Refining a minibinder against an archaeal HxlR regulator

The starting design is a 63-residue, three-helix minibinder, set against an archaeal transcriptional regulator of the HxlR family. Every structure and effect on binding here is a computed estimate, with nothing measured.

Target: MHPGIQTADTRKPLTPAVPYRNCPILISVGILGKKWTLLILRDIGLLKINRFNQILRSLPGLTPRVLTLRLHELEAEGLIRAVMIHDTARIVEWELTDKGMDTIPILMSFIAFSARWYPDEVFMDQRARDLDEIYPQIHSLKDLG

Starting binder: EIDIPLLKRVIRAAKQFLKKYDDDDDEEIEAQQIVTTYEVARELGDNITDAEIEHLLRIQRSA

Modelled complex:
């Protein structure tokens, strides 16, 4: 037995280089993991579906109560902000804040996962795709924020 | 059970909101907005302010 041949090349856990007070995934899921939240962020940030009734129509099964609560929560977390379209304040459009733009790479990761592993569900032709085949014009996800 | 004092606050806020904006709302749409606002306010907790209640109504306003 060669004791010195034992290398660090084992299949070890991927351990962060810094200590956590709380798991980052736990924190992020607490903000983003409620039903509808990522789909609402998709509508606002990717599709420019950004008025209350437009979002309701875009997401069958979403109720006014749940949408009101999700928008309130996202605003309180600083992910979205209201933009008044008319000086009477009758129409509110939502937009992503700078913080909210950092959810775009998260949305893209969800798209990449389902496009690769669930093409029968995702695509009319049922062909698996990588993200750059879906969005060939995007060079870096950070360029969107 | 229904929190009558909270519901009264929501109804007052909705009436003031309509006066502030020149809206010709359907009574059914207005009633749905009141119910929605009450339900959300109930979930957010007893410390909700009247300004927050008005904001919940504003969140629901879009063409």
């Amino acid at each position: 037995m060669h004791p010195g041949i034992q290398t660090a090349d084992t299949r070890k856990p991927l351990t962060p280089a810094v200590p956590y007070r709380n798991c980052p995934i736990l924190i992020s899921v607490g903000i983003l993991g409620k039903k509808w939240t990522l789909l609402i962020l998709r509508d606002i940030g990717l599709l420019k579906i950004n008025r209350f009734n437009q979002i309701l129509r875009s997401l069958p099964g979403l109720t006014p109560r749940v949408l009101t609560l999700r928008l309130h929560e996202l605003e309180a977390e600083g992910l979205i902000r209201a933009v008044m379209i008319h000086d009477t304040a009758r129409i509110v459009e939502w937009e992503l804040t700078d913080k909210g733009m950092d959810t775009i790479p998260i949305l893209m990761s969800f798209i990449a996962f389902s496009a690769r592993w669930y093409p029968d569900e995702v695509f009319m032709d049922q062909r698996a795709r990588d993200l750059d085949e879906i969005y060939p014009q995007i060079h870096s996800l950070k360029d969107l924020g | 059970e229904i929190d009558i004092p909270l519901l009264k606050r929501v109804i007052r806020a909705a009436k003031q909101f309509l006066k502030k904006y020149d809206d010709d709302d359907d009574e059914e749409i207005e009633a749905q907005q009141i119910v929605t606002t009450y339900e959300v306010a109930r979930e957010l907790g007893d410390n909700i302010t009247d300004a927050e209640i008005e904001h919940l109504l504003r969140i629901q306003r879009s063409a």

The binder's second helix lies along a target helix: T36 meets the target's P64, V40 rests on R65, T68 and L69, and L44 touches H72. Binder E39 leans on the target's R65, and E43 forms a salt bridge with it. From the binder's third helix, H55 hydrogen-bonds to the target's E75, L56 covers T68 and H72, and I59 nestles among F52, T68, L71, H72 and W94. The binder's tail and the stretch from Y21 to D23 gather around the target's R90, on a strand.

Each step makes replacements in the parent, the best design so far, and is compared with it.

1. Are R58V and R61M together a gain, a loss or neutral for binding? A predicted gain. Binder position 58, in the third helix, shifts from the target's V92 to M84, while tail position 61 keeps R90 and adds V92. Uncharged side chains plausibly suit these greasy strand residues, and removing arginines may ease repulsion from R90. Neither replacement can be credited alone, and both pass into the new parent.

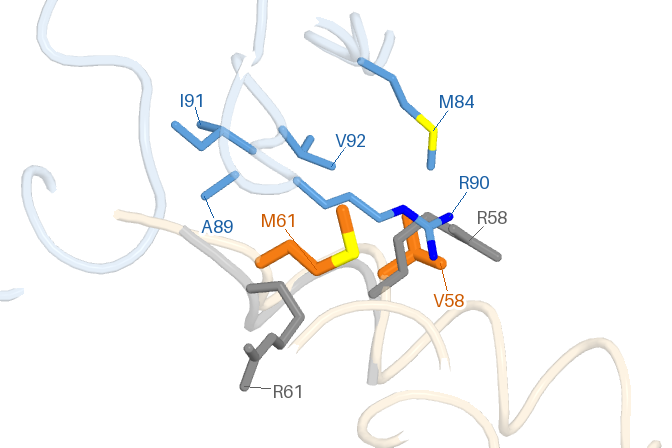
R58V and R61M near the target's M84, R90 and V92, with old side chains gray, new ones orange and target residues blue. In every panel, a dashed line is a polar contact in that particular model; the description keeps to bonds found in a majority of the models.

2. Does the variant with E43W, L56Y and I59L bind more tightly than the parent? No, far less tightly by prediction, and it cannot be placed reliably on the target. In the parent, E43 pairs with the target's R65, L56 touches H72, and I59 fills the patch around W94. Losing a charge while reshaping the central contacts probably asks too much.

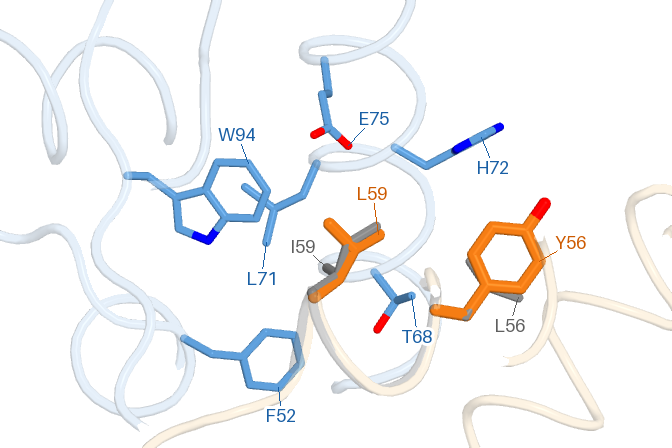
L56Y and I59L beside the target's T68, L71, H72 and W94.

3. Would a variant carrying Y21D, E43N and M61I outcompete the parent? No, it is expected to lose. Binder position 21 lets go of the target's R90, and neutral N43 gives up the R65 salt bridge and only grazes L69. I61 adds the target's I91, and new contacts appear elsewhere with R90 and T68, but these apparently cannot compensate.

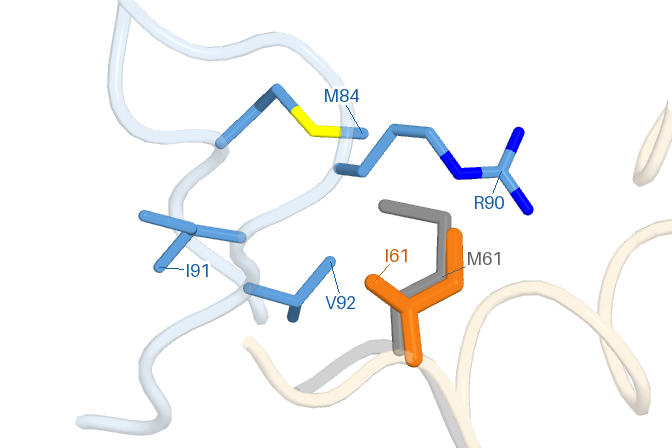
M61I against the target's M84, R90, I91 and V92.

4. Suppose we are considering ordering the Q60M, M61Y variant: does it bind better or worse than the parent? Worse, in the prediction. Binder M60 adds the target's T68 to F52, and Y61 gains a backbone hydrogen bond with V92. Meanwhile, binder Y21 slides from R90 to M84, and S62 stops resting against N53. The contacts do not clearly explain the drop.

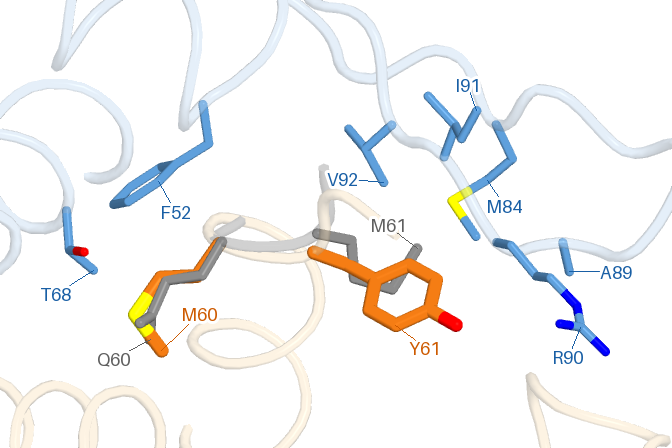
Q60M and M61Y with the target's F52, T68, R90 and V92.

5. Do E28D, N47K and A63G make this a better binder? Yes, they are predicted to, and all are carried forward. Binder loop positions 28 and 47 stay clear of the target, and the terminal glycine only brushes I91, where alanine rested. Elsewhere, binder K20's backbone bonds to R90, Y21 reaches M84, and M61 makes a backbone-to-backbone hydrogen bond with V92. A more flexible tip may let the tail settle along the strand, though glycine is not tested alone.

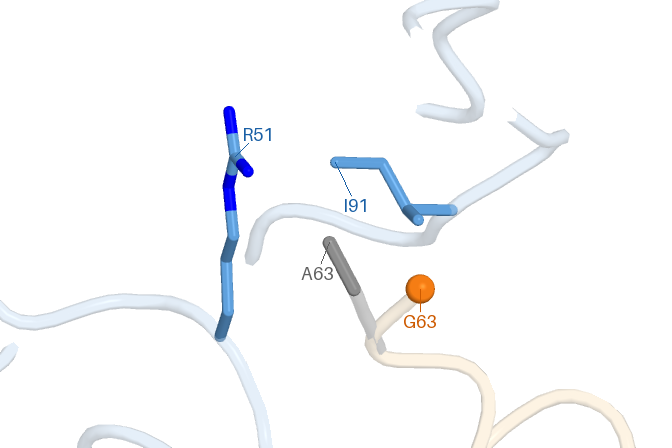
A63G near the target's R51 and I91.

6. Should we call R12K, D46P and I48V a gain, a loss or neutral? Neutral, as computed, so the parent stays. These binder positions, in the first helix and a loop, make no lasting contact before or after. Binder L44 slips off the target's L69 at no evident cost.

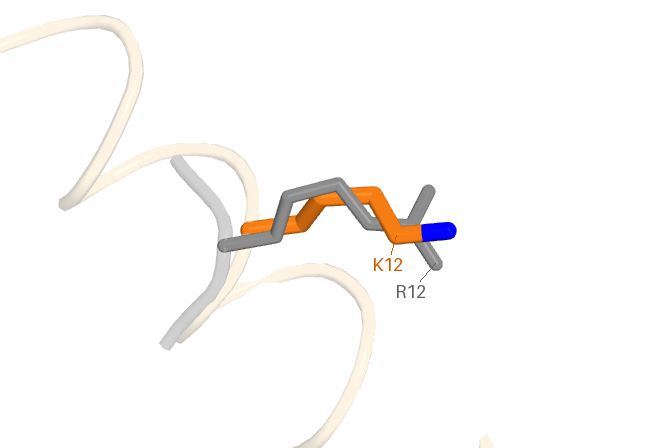
R12K, with no target residue close enough to draw.

7. With D22G and I48V, is binding tighter than the parent's? No, it is modelled as about equally tight. Neither binder loop residue holds the target in the parent, and G22 merely skims R90. The K20 bond to the target's R90 and the L44 contact with L69 both disappear, suggesting that neither is essential.

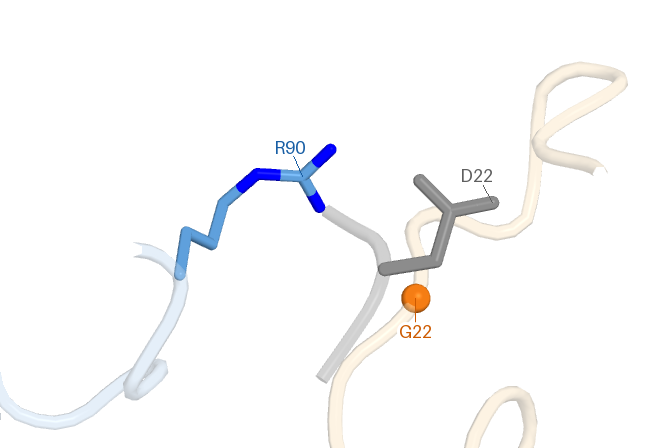
D22G beside the target's R90.

8. Could the K20Q, T36V, I59V variant beat the parent to the target? Plausibly not; it is predicted to lose. Binder position 20 releases R90, V36 adds T68 to P64, and the shorter V59 keeps T68, L71 and W94 but misses H72. Binder Y21 and L44 also leave M84 and L69. Since the K20 bond seems dispensable, an underfilled patch at 59 is a reasonable suspect.

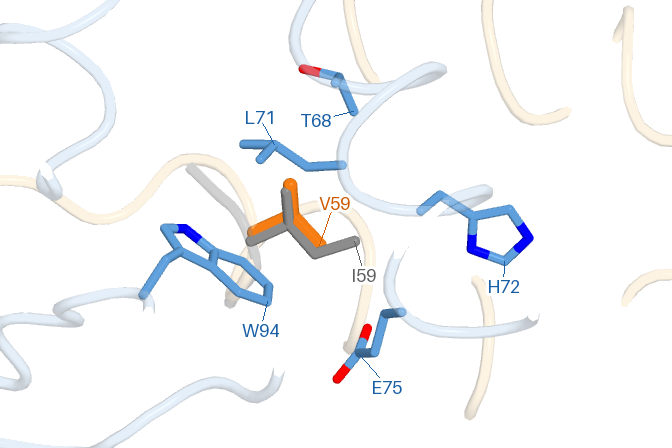
I59V among the target's T68, L71, H72 and W94.

9. Before we order Y21H, M61Y and S62A together, should we expect better or worse binding? Much worse, the prediction says. Binder H21 loses the target's M84 and scarcely reaches R90. Y61 hydrogen-bonds to R90 but abandons M84, I91 and V92, backbone pairing included. A62 lacks the hydroxyl that bonded to the backbone of the target's N53, and the K20 bond goes too. The tail seems to lose its anchors on both sides.

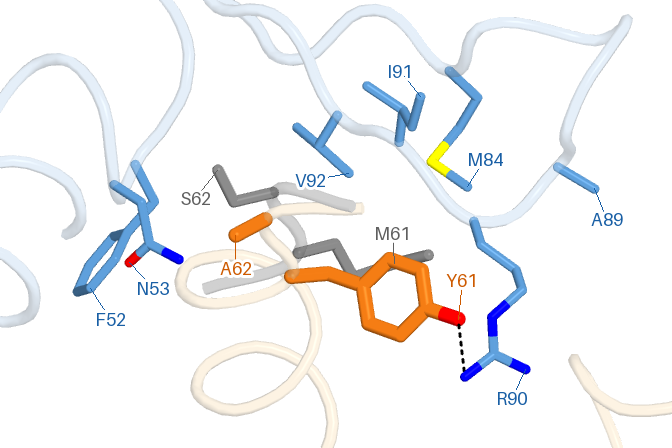
M61Y and S62A with the target's N53, M84, R90 and V92.

10. Is the binder any better for E1G and L57M? No, it is predicted to be about the same. Neither the binder's first residue nor position 57 engages the target in either form. Although 57 neighbours L56 in the third helix, it presumably points elsewhere.

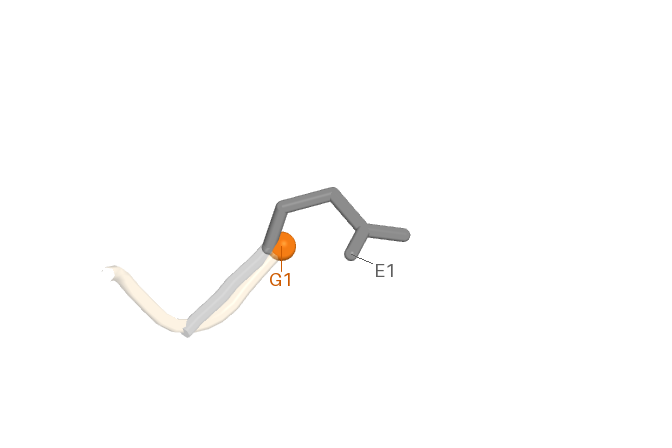
E1G, with no target residue within drawing range.

11. Gain, loss or neutral: where do V40Y, E43L and M61V fall? They are a large predicted loss, leaving no trustworthy arrangement of the complex. In the parent, compact V40 fits against the target's R65, T68 and L69, where tyrosine may be too bulky. Leucine cannot replace E43's salt bridge, and valine lacks M61's reach across the strands.

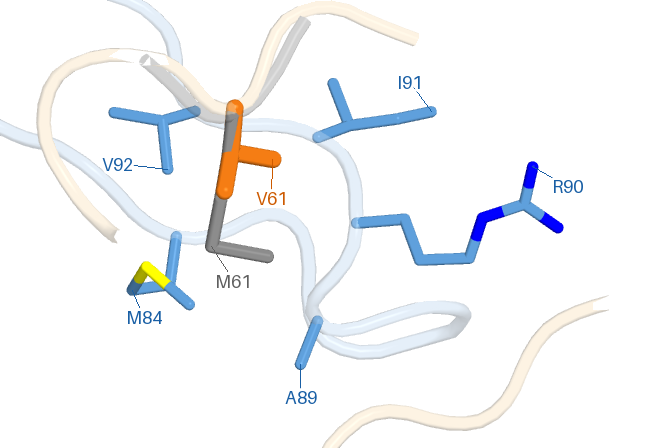
M61V by the target's M84, R90, I91 and V92.

12. Do D23L, T36L and V58L tighten the hold on the target? No, the computed hold is far weaker. Binder L23 touches the target's R90 but cannot pair with its charge, and the K20 bond is lost. L36 adds R65 to P64, and L58 rests on V92, which valine only brushed. The extra greasy contact seems a poor trade for the salt bridge, and may itself crowd the fit.

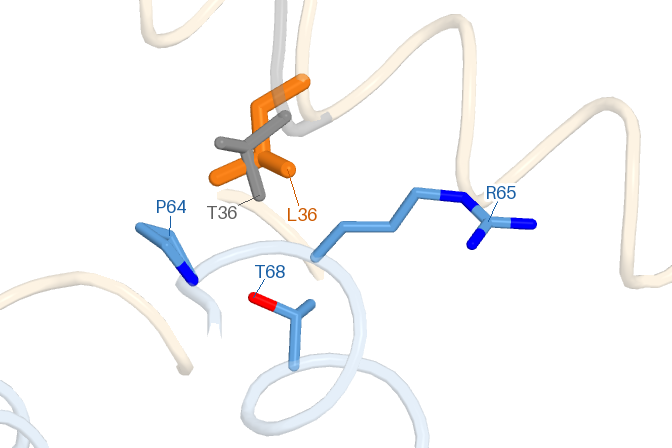
T36L next to the target's P64, R65 and T68.

13. In a contest with the parent, would the D23L, E52Q variant win? No, it would be expected to lose. Binder L23 now leaves the target's R90 altogether, and the K20 bond goes as well. Binder position 52 is off the interface in both forms, so the missing salt bridge is the likelier cause.

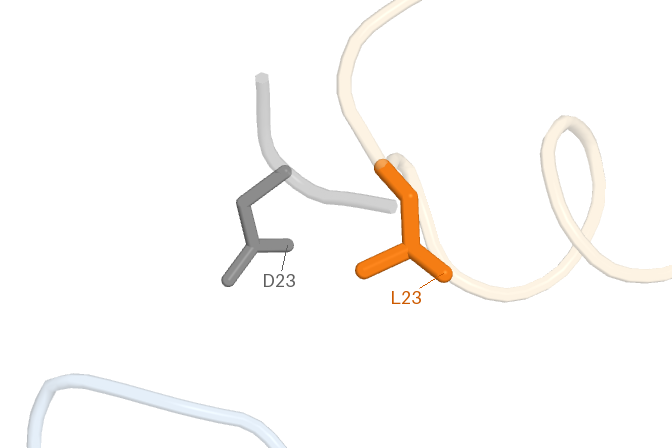
D23L, with the old binder laid onto the new pose and no target residue near enough to show.

14. If we order V40Y, L56V and I59V, do we get better or worse binding? Far worse, by prediction, with no dependable placement on the target. The parent's V40, L56 and I59 all converge on the target's T68. Enlarging one while shortening the others probably spoils their shared surface. Both variants containing V40Y lose their pose, though other replacements accompany it each time.

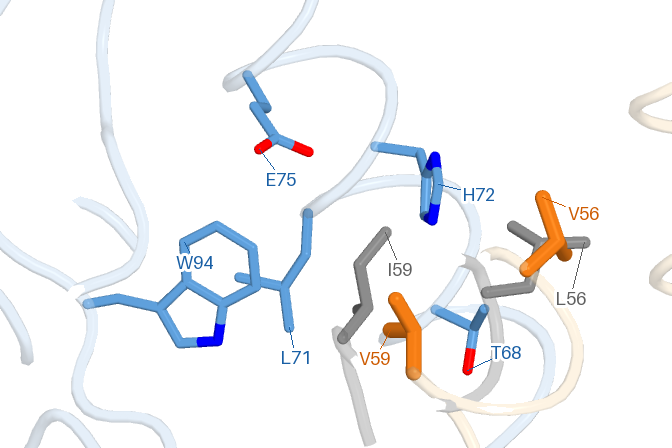
L56V and I59V facing the target's T68, L71, H72 and W94.

15. Do V10T and D46P improve the binder? No, its predicted binding hardly changes. Binder position 10, in the first helix, and position 46, in a loop, remain away from the target. The added hydroxyl and the rigid proline both appear to be tolerated.

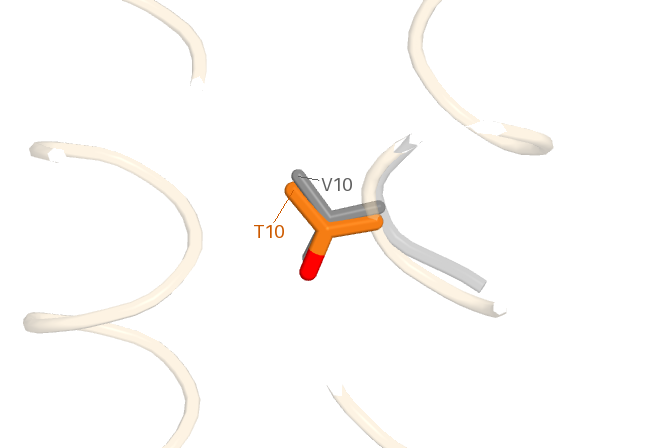
V10T, with no target residue nearby to draw.

16. How would you class K20P, T36H and E39D: gain, loss or neutral? A heavy loss, as modelled. Binder H36 and D39 still touch the target's P64 and R65, but P20 hardly meets R90. Nearby, binder Y21 leaves M84 and D23 loses its salt bridge. Proline may distort the end of the first helix and displace these neighbours, although the other replacements could contribute.

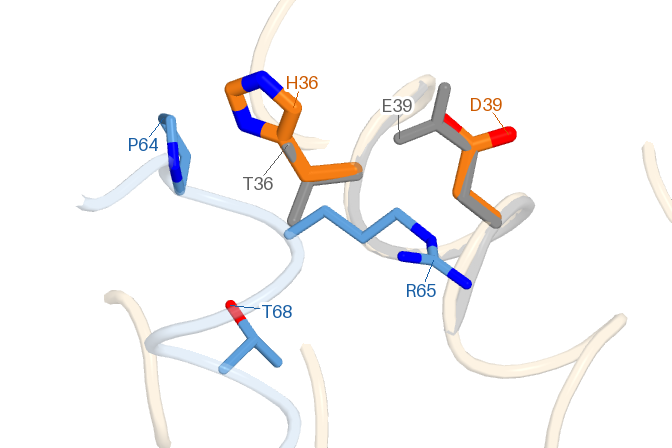
T36H and E39D along the target's P64, R65 and T68.

17. Does the E43Y, L44E, V58Q variant grip more tightly than the parent? No, its predicted grip is much looser. Binder Y43 gives up the target's R65 and L69, while charged E44 leaves H72 and only skirts L69. Q58 rests on M84, but Y21 leaves that residue, and K20 and D23 lose their bonds to R90. Weakening the second helix's hold may unsettle the whole interface.

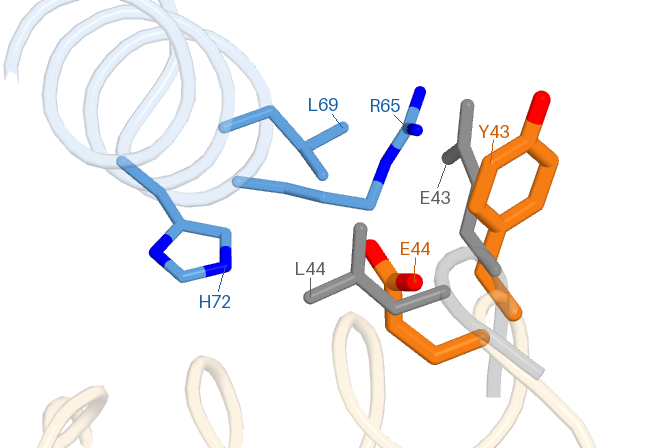
E43Y and L44E opposite the target's R65, L69 and H72.

18. Would I4V and I48V give the binder an edge over the parent? Plausibly not; the predictions look evenly matched. Both binder positions remain off the interface. The K20 bond and L44's contact with the target's L69 drop away, and the salt bridge to R90 passes from binder D23 to D22. Either aspartate, it seems, can supply the charge.

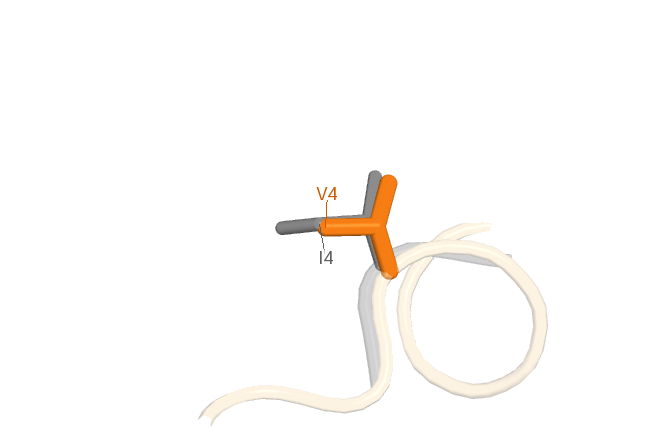
I4V, with no target residue close enough to appear.

19. Thinking of ordering Q32N, E39N and Q60N, should we expect binding to improve or drop? It drops sharply in the prediction. Binder N32 loses a faint contact with the target's P64, and the shorter, uncharged N39 hardly reaches R65. N60 adds T68 to F52, and S62 gains I91 and V92, but the K20 and D23 bonds to R90 vanish, as does Y21's contact with M84. Less negative charge near R65 may contribute, though the distant losses have no obvious explanation.

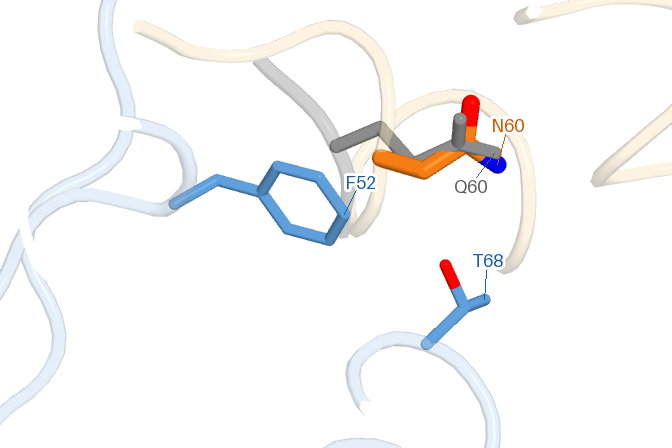
Q60N beside the target's F52 and T68.

The best design overall comes from step 5 and carries E28D, N47K, R58V, R61M and A63G. It is predicted to bind better than the start, with a confidently modelled interface.

Final binder: EIDIPLLKRVIRAAKQFLKKYDDDDDEDIEAQQIVTTYEVARELGDKITDAEIEHLLVIQMSG

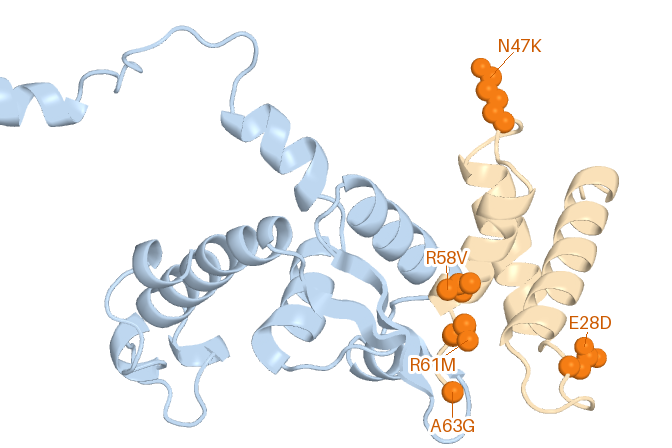
The final complex, with the target pale blue, the binder pale orange and side chains that differ from the start as orange spheres.

What does this target want? Because the replacements come in groups, single-position preferences remain inferences. The predictions favor a closely fitted hydrophobic centre, with binder V40, L44, L56 and I59 covering the target's surface from T68 to W94. They favor acidic partners for the target's arginines: E43 and E39 at R65, and an aspartate at 23, or perhaps 22, for R90. Along the strands they favor tyrosine at binder position 21, small, uncharged valine at 58 and flexible methionine at 61, whose backbone pairs with the target's V92. Binder S62 supplies a hydroxyl for the backbone of N53, while H55, never varied, bonds to E75.

The predictions disfavor variants that strip those acids, put bulk at binder position 40, reshape 56 or 59, or place proline at 20 or tyrosine at 61. Modest changes away from the interface mostly make little difference, and extra contacts are no assurance of better predicted binding when the charge pairs or the central fit are lost.